# A helical minibinder against an RHS repeat protein

A tryptophan sits on a loop of our target, beside a run of strands rich in aromatic side chains. The target is an RHS repeat protein from Nocardiopsis kunsanensis, possibly just one domain of it, and the binder is an 85-residue helical miniprotein.

Target: MAEDRVRWDALDERFRVRGEAYWGYLTSVTGNGRTRMRQVLDGREEGPVWEWSPVGKLVLQGVLHHPYGRVGPWHEWDETDRLVSETIYDALGNRIIDRRLDEVGNIAHEERYEPARLWRDPETGQERPAPWLWLCPDRGCSRCHRCASTTVDECRHCHPRVLAVTERE

Starting binder: MKLSEKLMEKFEKVKEGDPEVREELIEALEEYKDEVIKKGESLEAYYVIQALDTLKVYPMFPGILPVSDSSLRMAIEVVAEAMRQ

Co-folded model of the target and the binder:
């Protein structure tokens, strides 16, 4: 089977397949042997990201939102399937809560941070803490907040296609 | 019975390999997501969205190391724990 090649377009900072901005999932093997999978919408890293250990255990889960990077809750597990950390970002990518869990799953340590960047209301100019996520009106789809689709299932840009990428660190 | 307990019951059946139960779990989580969003609580919606994303990608991951049952369980348990708070 012929495999499409994913190319990074440095001019407009998009992943492309056959010249078109990519919509789908990318998989790769990281430098530490983990399998990484991340969603790309309109050529930009947007949506869920996972990393699995070499034996298939989930070790990292989170959500990316261009251009801020990490948003929402991010979770890390060790190789024994124990949740080790939860880090929560707001919709502008500010780290707000950082939690470490102990061996029985209780929160052993929690820090809360002030957001470095505030949301500016475009109508009033008032600055306030950002919400936790930007949702598509009436749909609640963070991946489709700019999509004209009436549902997530009807949003062709959210239907996954999976392409493997060889990362050459 | 709490919604979180109902979700865990469905997850246990997914581990038994029933693809129809997986679709039922997805449907239940989609309904819960809609309820959470109507309440305006965005952070809880993220937890549900993360579980949904994982459930939907799980069967599409052939040829990469298998996503273990424990990985899927951990994603659902994060949602269930958030629901208990």
């Amino acid at each position: 089977m012929a495999e499409d090649r994913v190319r990074w377009d440095a001019l407009d900072e998009r992943f492309r397949v056959r010249g078109e901005a990519y919509w789908g999932y990318l998989t790769s093997v990281t430098g530490n042997g983990r399998t990484r999978m991340r969603q790309v919408l309109d050529g930009r890293e947007e949506g869920p990201v996972w990393e699995w250990s070499p034996v298939g255990k989930l070790v990292l889960q989170g959500v990316l939102h261009h251009p801020y990077g990490r948003v929402g809750p991010w979770h890390e597990w060790d190789e024994t399937d124990r949740l080790v950390s939860e880090t929560i970002y707001d919709a502008l990518g500010n780290r707000i809560i950082d939690r470490r869990l102990d061996e029985v799953g209780n929160i052993a340590h929690e820090e809360r941070y002030e957001p470095a960047r505030l949301w500016r209301d475009p109508e009033t100019g008032q600055e306030r803490p950002a919400p936790w996520l930007w949702l598509c009106p009436d749909r609640g789809c963070s991946r489709c907040h700019r999509c004209a689709s009436t549902t997530v299932d009807e949003c062709r840009h959210c239907h996954p296609r999976v392409l493997a990428v060889t990362e050459r660190e | 019975m709490k919604l979180s307990e109902k979700l865990m019951e469905k997850f246990e059946k997914v581990k038994e390999g029933d693809p129809e139960v997986r679709e039922e779990l997805i449907e239940a989580l989609e309904e819960y997501k809609d309820e959470v969003i109507k309440k305006g609580e965005s952070l809880e919606a993220y937890y549900v969205i993360q579980a949904l994303d994982t459930l939907k990608v799980y069967p599409m991951f052939p040829g990469i190391l298998p996503v273990s049952d424990s990985s899927l369980r951990m994603a659902i348990e994060v949602v269930a724990e958030a629901m208990r708070q």

That tryptophan is target W132. In the starting model, the binder's helix 3 runs from it across the strands, followed by a loop and helix 4. Every structure here is computed, as is every judgment that binding rises, falls or holds. Each candidate is built on the parent sequence, the best design so far, and compared with it.

## Helix 3 and its neighbors

We begin with Y46F/F61L/S71D. Binder Y46 nestles against target P73, W132 and L133, loop residue F61 touches target M37, and S71 hydrogen-bonds to the backbone of target G56 and L58. This candidate is predicted to bind far less strongly than its parent. No reliable pose emerges. Aspartate may be a poor partner for backbone carbonyls, but any of the replacements could be responsible.

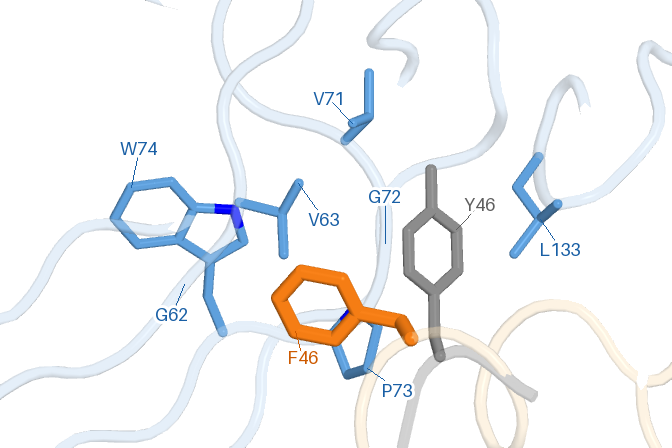
Y46F, laid onto the parent's pose near target V63, P73 and L133, with the old side chain gray, the new one orange and target residues blue. In every panel, a dashed line is a polar contact in that particular model; only those that persist from model to model count as bonds in the text.

Next comes V57Y/I64T/A75G. Binder V57 rests on target M37 and W50, I64 meets target T27, and A75 grazes target Q61. With these engineered in, the target is expected to find the binder a much looser partner. The complex cannot be placed with confidence. Tyrosine may crowd the surface, or glycine may loosen helix 4.

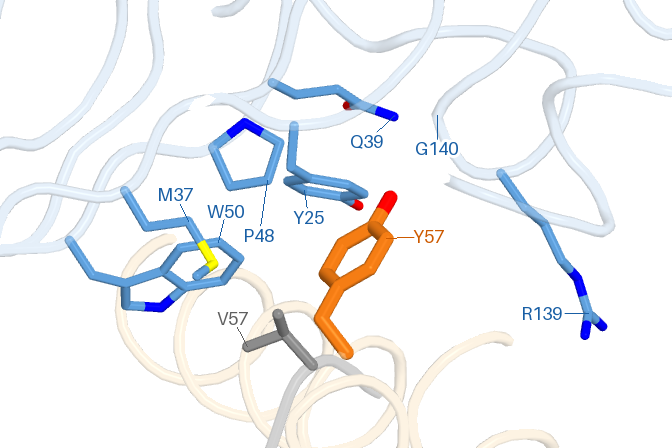
V57Y near target M37, P48 and W50.

In Q50A/M60K/M74K, binder Q50 starts out hydrogen-bonded to target Q61 and the P73 backbone, M60 lies on target P160, and M74 on target W77 and D81. The computed verdict is strongly detrimental. There is no dependable pose, though trading two greasy side chains for charges could be costly.

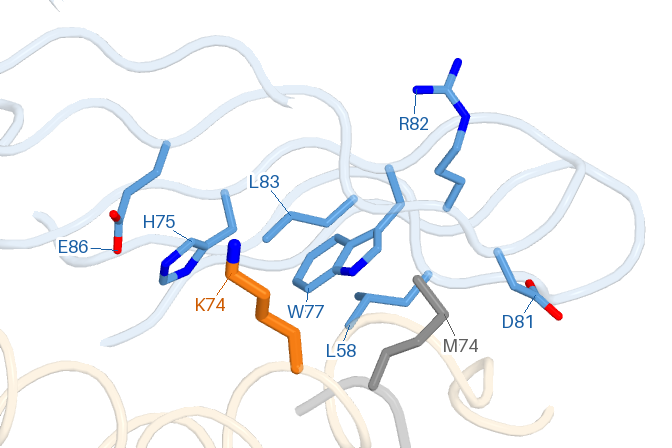
M74K, laid onto the parent's pose near target L58, W77 and D81.

Now take Q50N alone, shortening the amide that reaches the backbone of target P73. Swapping it in is predicted to leave a stronger binder. N50 keeps the backbone hydrogen bond to target Q61 and drops the one to P73. The contacts do not explain the gain; perhaps a shorter side chain fits more easily between helix and sheet. Q50N enters the parent sequence.

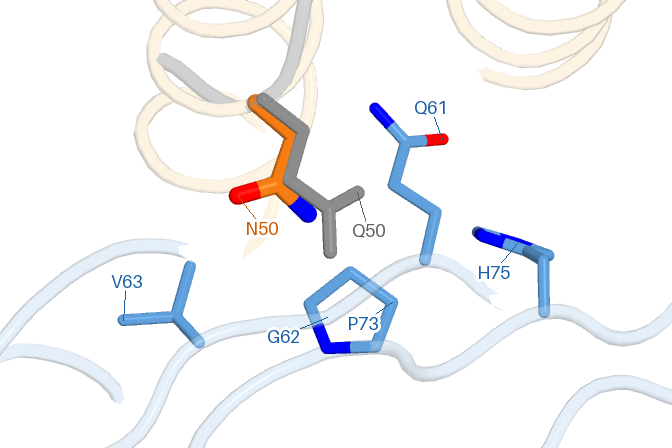
Q50N beside target Q61, P73 and H75.

## The tryptophan loop and helix 4

Consider E41P/V67T/M74Q. Binder E41, in the loop before helix 3, has no lasting contact; V67 leans on target W52, and M74 on target W77 and D81. The modelled association seems to improve, and all three are carried forward.

The pose shifts. P41 lies against target W132, L133 and W134, while Q74 hydrogen-bonds to the target L58 backbone and stays on W77. T67 only brushes target G56. Binder Y46 gains a hydrogen bond to the target L133 backbone, though N50 and T54 lose theirs to target Q61. Proline rings stack well on tryptophan, which may help, but the credit is shared.

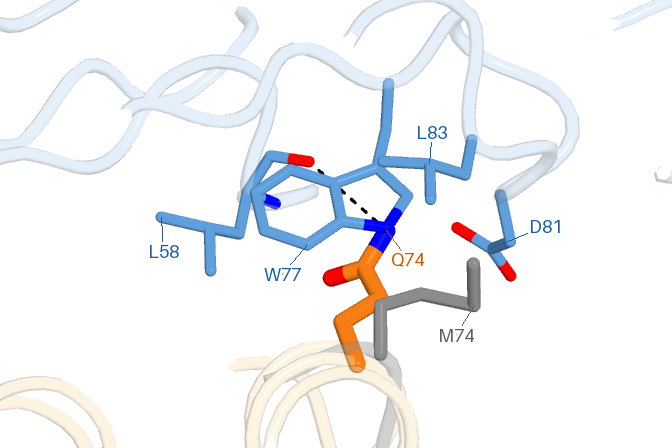
M74Q near target L58, W77 and D81.

Our next candidate is I37F/S42K/L43F. Binder I37 touches target W134, S42 skims target W132, and L43 sits among target P73, I88 and W132. It is predicted to bind less strongly than the parent. F43 keeps those neighbors and adds target G72, but F37 moves to target P137 and K42 finds no partner. Binder P41 loses both tryptophans, suggesting that the added bulk displaces it.

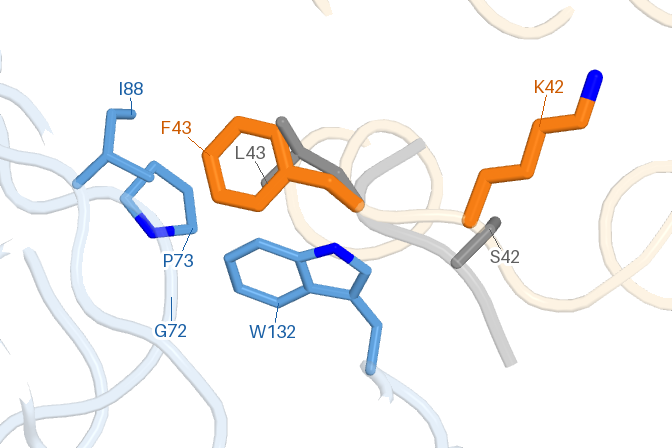
L43F and S42K near target P73, I88 and W132.

With Y46W/M60T/P66L, we change binder Y46, set against target P73 and W132 and bonded to the L133 backbone; M60, on target Y25, V152 and P160; and P66, on target G56. The target is expected to find this a far looser partner. W46 still makes nonpolar contacts but lacks the hydrogen bond, while T60 and L66 lose touch. Binder Y58 also leaves target W52, so the cost may be spread along the shifted interface.

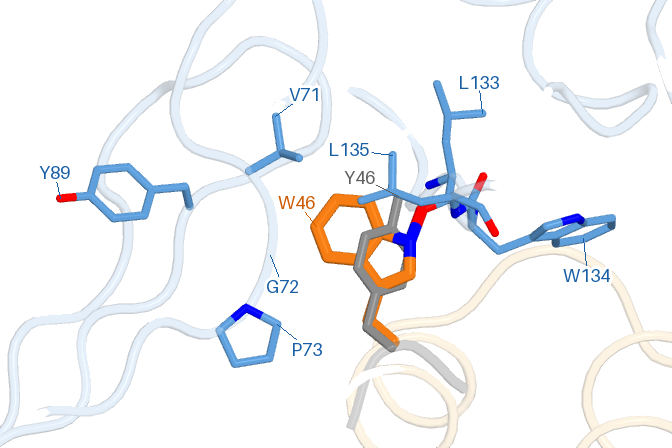
Y46W among target P73, L133 and W134.

Then comes K56I/V57A/Q74R. Binder K56 has no steady partner, V57 touches target W50, and Q74 engages target L58 and W77. The computed verdict is beneficial, and this becomes the parent sequence.

R74 keeps the L58 backbone bond and the W77 contact, and forms a salt bridge with target D81, which binder R73 gives up. Arginine plausibly suits a spot offering a carbonyl, a ring and an acid together. A57 still reaches target W50, I56 stays clear, and binder I37 gains a backbone hydrogen bond to target W134. No single replacement is isolated.

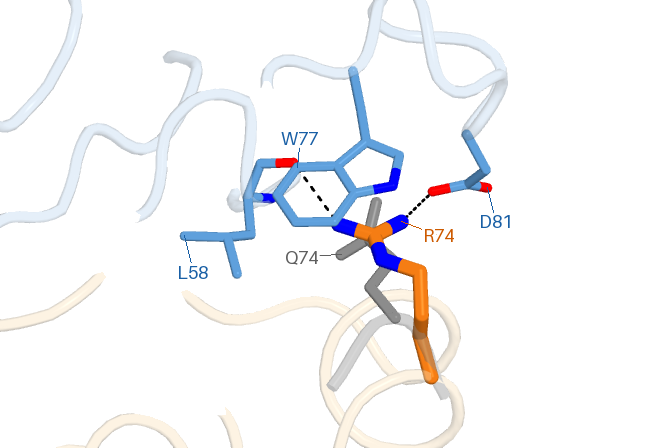
Q74R with target L58, W77 and D81.

## The loop after helix 3 and the periphery

We turn to M60E/F61I/S70E. Binder M60 contacts target V162, F61 spans target Y25, M37 and V162, and S70 hydrogen-bonds to target K57 and D81. Swapping these in is predicted to leave a much weaker binder. The model offers no trustworthy pose. One glutamate would face a nonpolar patch and the other an aspartate, both plausible liabilities.

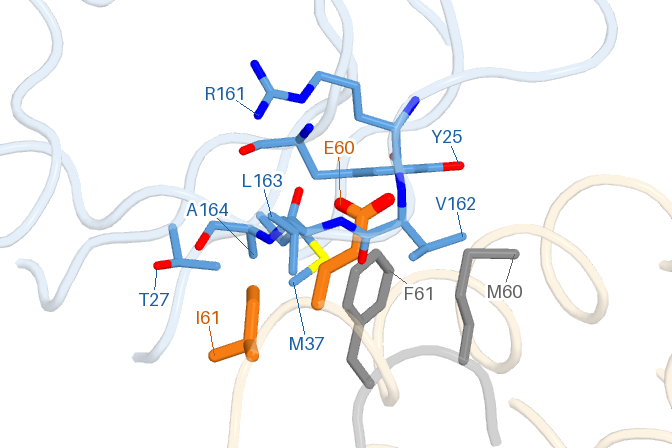
F61I and M60E, laid onto the parent's pose near target Y25, M37 and V162.

Y32F/K39R/R84E alters binder positions in helices 2 and 4 that have no steady hold on the target. The modelled association seems to hold, and the parent stays. The new side chains make no contact either. Elsewhere, binder E30 meets target R143, K33 moves away from the like-charged target R146, and I37 leaves target H145, small changes that may cancel.

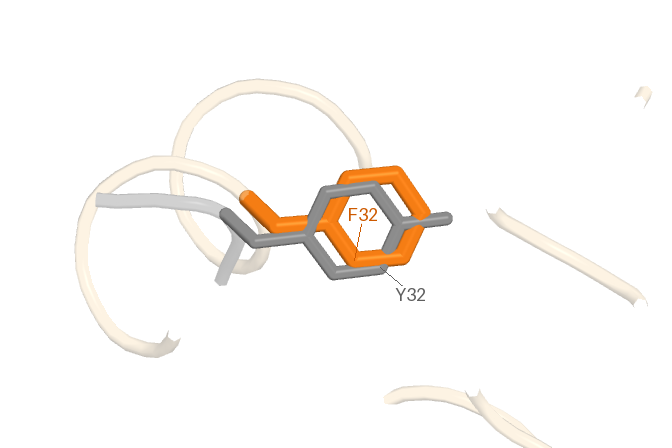
Y32F, with no target residue close enough to draw.

In P41M/F61M/R74L, the old binder residues are all engaged: P41 with the tryptophan loop, F61 with target Y25, M37 and V162, and R74 with target L58, W77 and D81. Predicted binding is far weaker than the parent's. No convincing pose remains. Leucine cannot supply arginine's polar bonds, and flexible methionines may substitute poorly for rings.

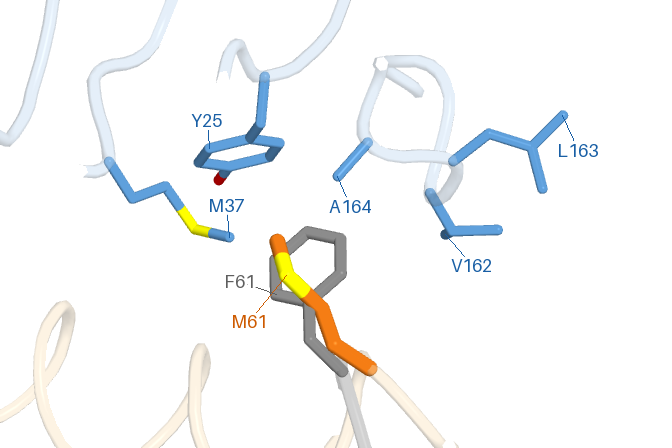
F61M, laid onto the parent's pose near target Y25, M37 and V162.

## Across the tryptophan loop and the strands

Next is P41A/A45S/R74K. Binder P41 covers target W132 to W134, A45 touches W134, and R74 bridges to target D81. The target is expected to find this a much looser partner. A41 reaches only target L133 and L135, and S45 and I37 both lose W134. K74 contacts D81 without the salt bridge and leaves target L58 and W77. Both ends of the interface seem to suffer.

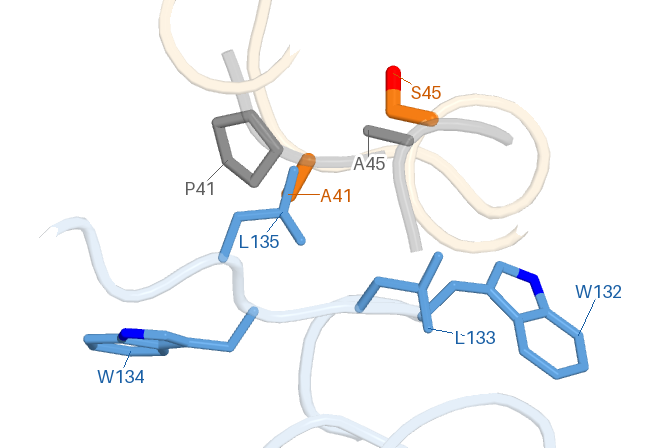
P41A and A45S beside target W132, L133, W134 and L135.

Now Y46F/N50A/R74K. Binder Y46 hydrogen-bonds to the target L133 backbone, N50 in this parent to the target P73 backbone, and R74 to the target L58 backbone. The computed verdict is heavily detrimental. Without a credible pose, we can only infer that disturbing these polar anchors together is too much.

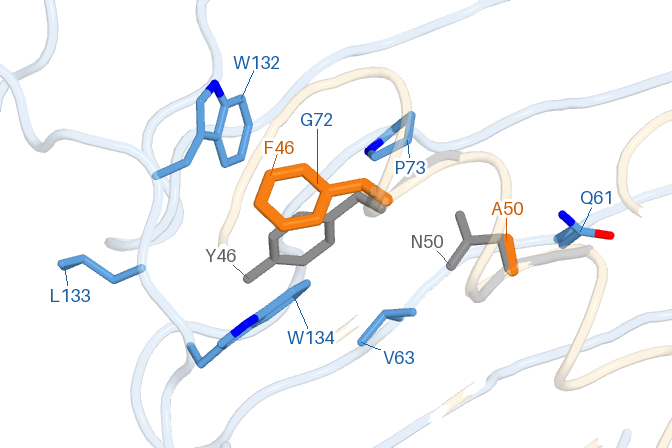
Y46F and N50A, laid onto the parent's pose near target Q61, P73, W132 and L133.

For D53Y/F61H/S68D, binder D53 starts on target P48, F61 on the patch around target M37, and S68 hydrogen-bonded to target G56. Swapping these in is predicted to weaken binding greatly. The binder's position becomes uncertain. Histidine is more polar than that patch probably prefers, and aspartate cannot donate a hydrogen bond as serine does.

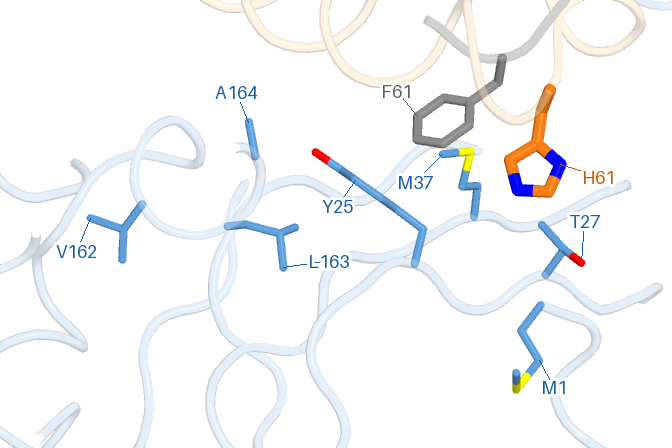
F61H near target Y25, M37 and V162.

Y58E changes one helix 3 residue, which has no persistent target contact in this parent. The modelled association seems to deteriorate sharply. E58 touches nothing on the target, yet the pose shifts: binder I37 and I49 lose contacts with target W134, and P66 leaves target T35. Local contacts do not account for this. The tyrosine may support the binder's own shape, and it did meet target W52 in an earlier parent.

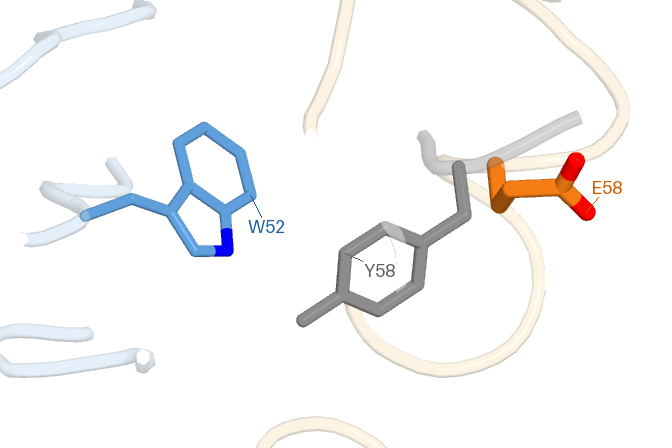
Y58E near target W52.

We move to P41L/A51F/P66L. Binder P41 lies on the tryptophan loop, A51 grazes target Q61, and P66 rests on target T35, W52 and G56. This candidate is predicted to bind far less strongly. F51 reaches target W77, but both leucines make only glancing contact, and binder I37 loses target W134. The prolines may have shaped their loops as well as supplying contact surface.

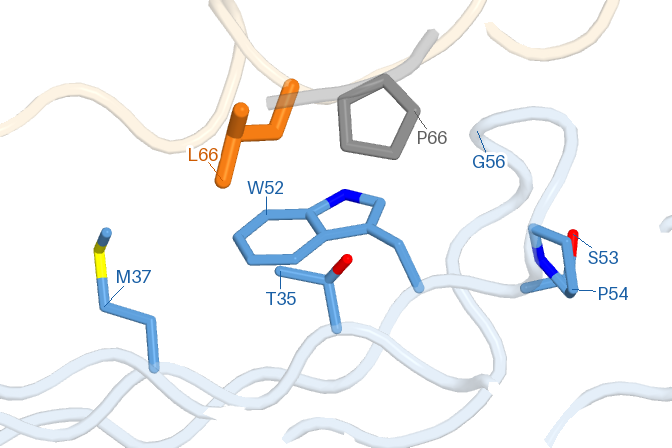
P66L near target T35, W52 and G56.

## The periphery and helix 3

Y32F/P59A/R84E replaces binder residues with no steady target contact, including a proline late in helix 3. The target is expected to find it a tighter partner, and it becomes the parent sequence.

The new side chains remain off the interface, but binder E23 now forms a salt bridge with target R161 and I26 leans on it, although R22 brings a like charge close. Y32F and R84E appeared earlier, alongside K39R, without a predicted gain. That points tentatively to P59A, perhaps because alanine relaxes the end of the helix.

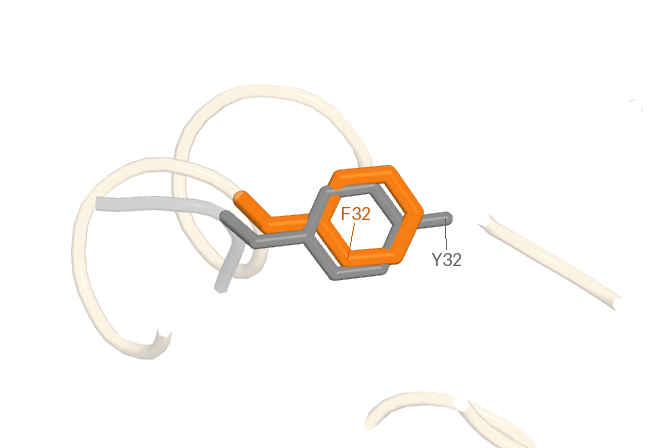
Y32F, with no target residue near enough to be shown.

In D34L/Y47K/M60L, binder D34 barely reaches target H145, Y47 lies on target P73 and H75 and hydrogen-bonds to E86, and M60 touches target Y25 and R161. The computed verdict is strongly detrimental. The binder adopts a different pose, with L34 and K47 out of contact and L60 on target W50. Losing the tyrosine's ring and hydroxyl is a plausible cause, though not an isolated one.

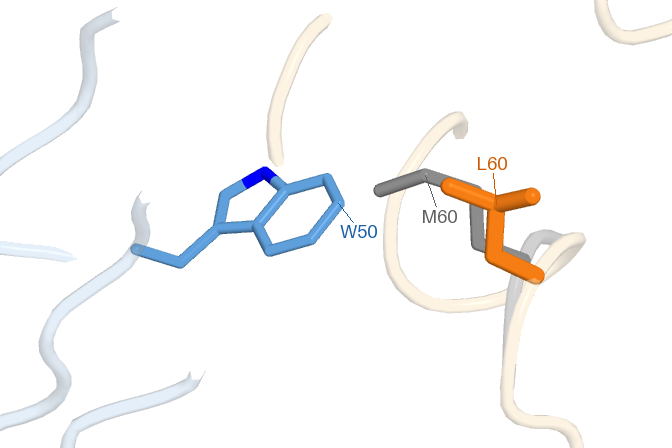
M60L near target W50, with the old binder laid onto the new pose.

## What this target wants

The best design overall carries Y32F/E41P/Q50N/K56I/V57A/P59A/V67T/M74R/R84E. It is predicted to bind far better than the start, with a confidently modelled interface.

Final binder: MKLSEKLMEKFEKVKEGDPEVREELIEALEEFKDEVIKKGPSLEAYYVINALDTLIAYAMFPGILPTSDSSLRRAIEVVAEAMEQ

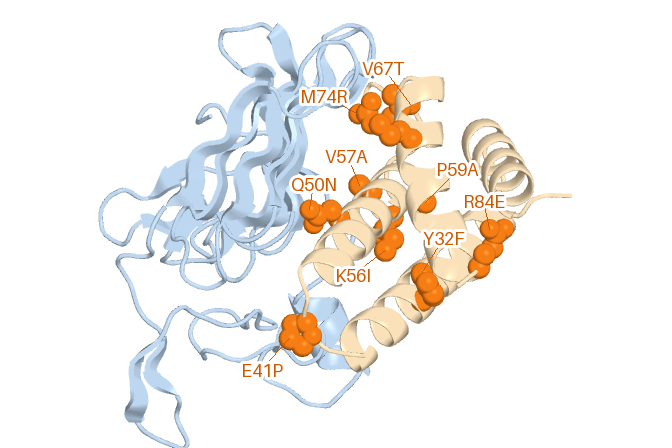
The final complex, with the target pale blue, the binder pale orange and side chains that differ from the start as orange spheres.

The predictions favor a compact nonpolar surface against target W132 to W134, made of binder I37, P41, L43 and A45. They favor tyrosines at binder 46 and 47, whose rings meet target P73 while hydrogen bonds reach target L133 and E86. Over the strands they favor modest side chains: binder N50 and T54 by target Q61, and A57 on target W50.

Farther along, the favored binder has Y58 and P66 against target W52, M60 and F61 on the patch around target Y25, and serines at 68, 70 and 71 for close hydrogen bonds. Binder R74 ties together target L58, W77 and D81.

The predictions argue against extra bulk at the tryptophan loop, replacing binder P41 or P66, and putting charges where aromatic rings or small serines sit. Most of these warnings come from combined replacements. Only Q50N and Y58E are tested alone, and Y58E shows that even a residue without steady target contact can matter greatly to predicted binding.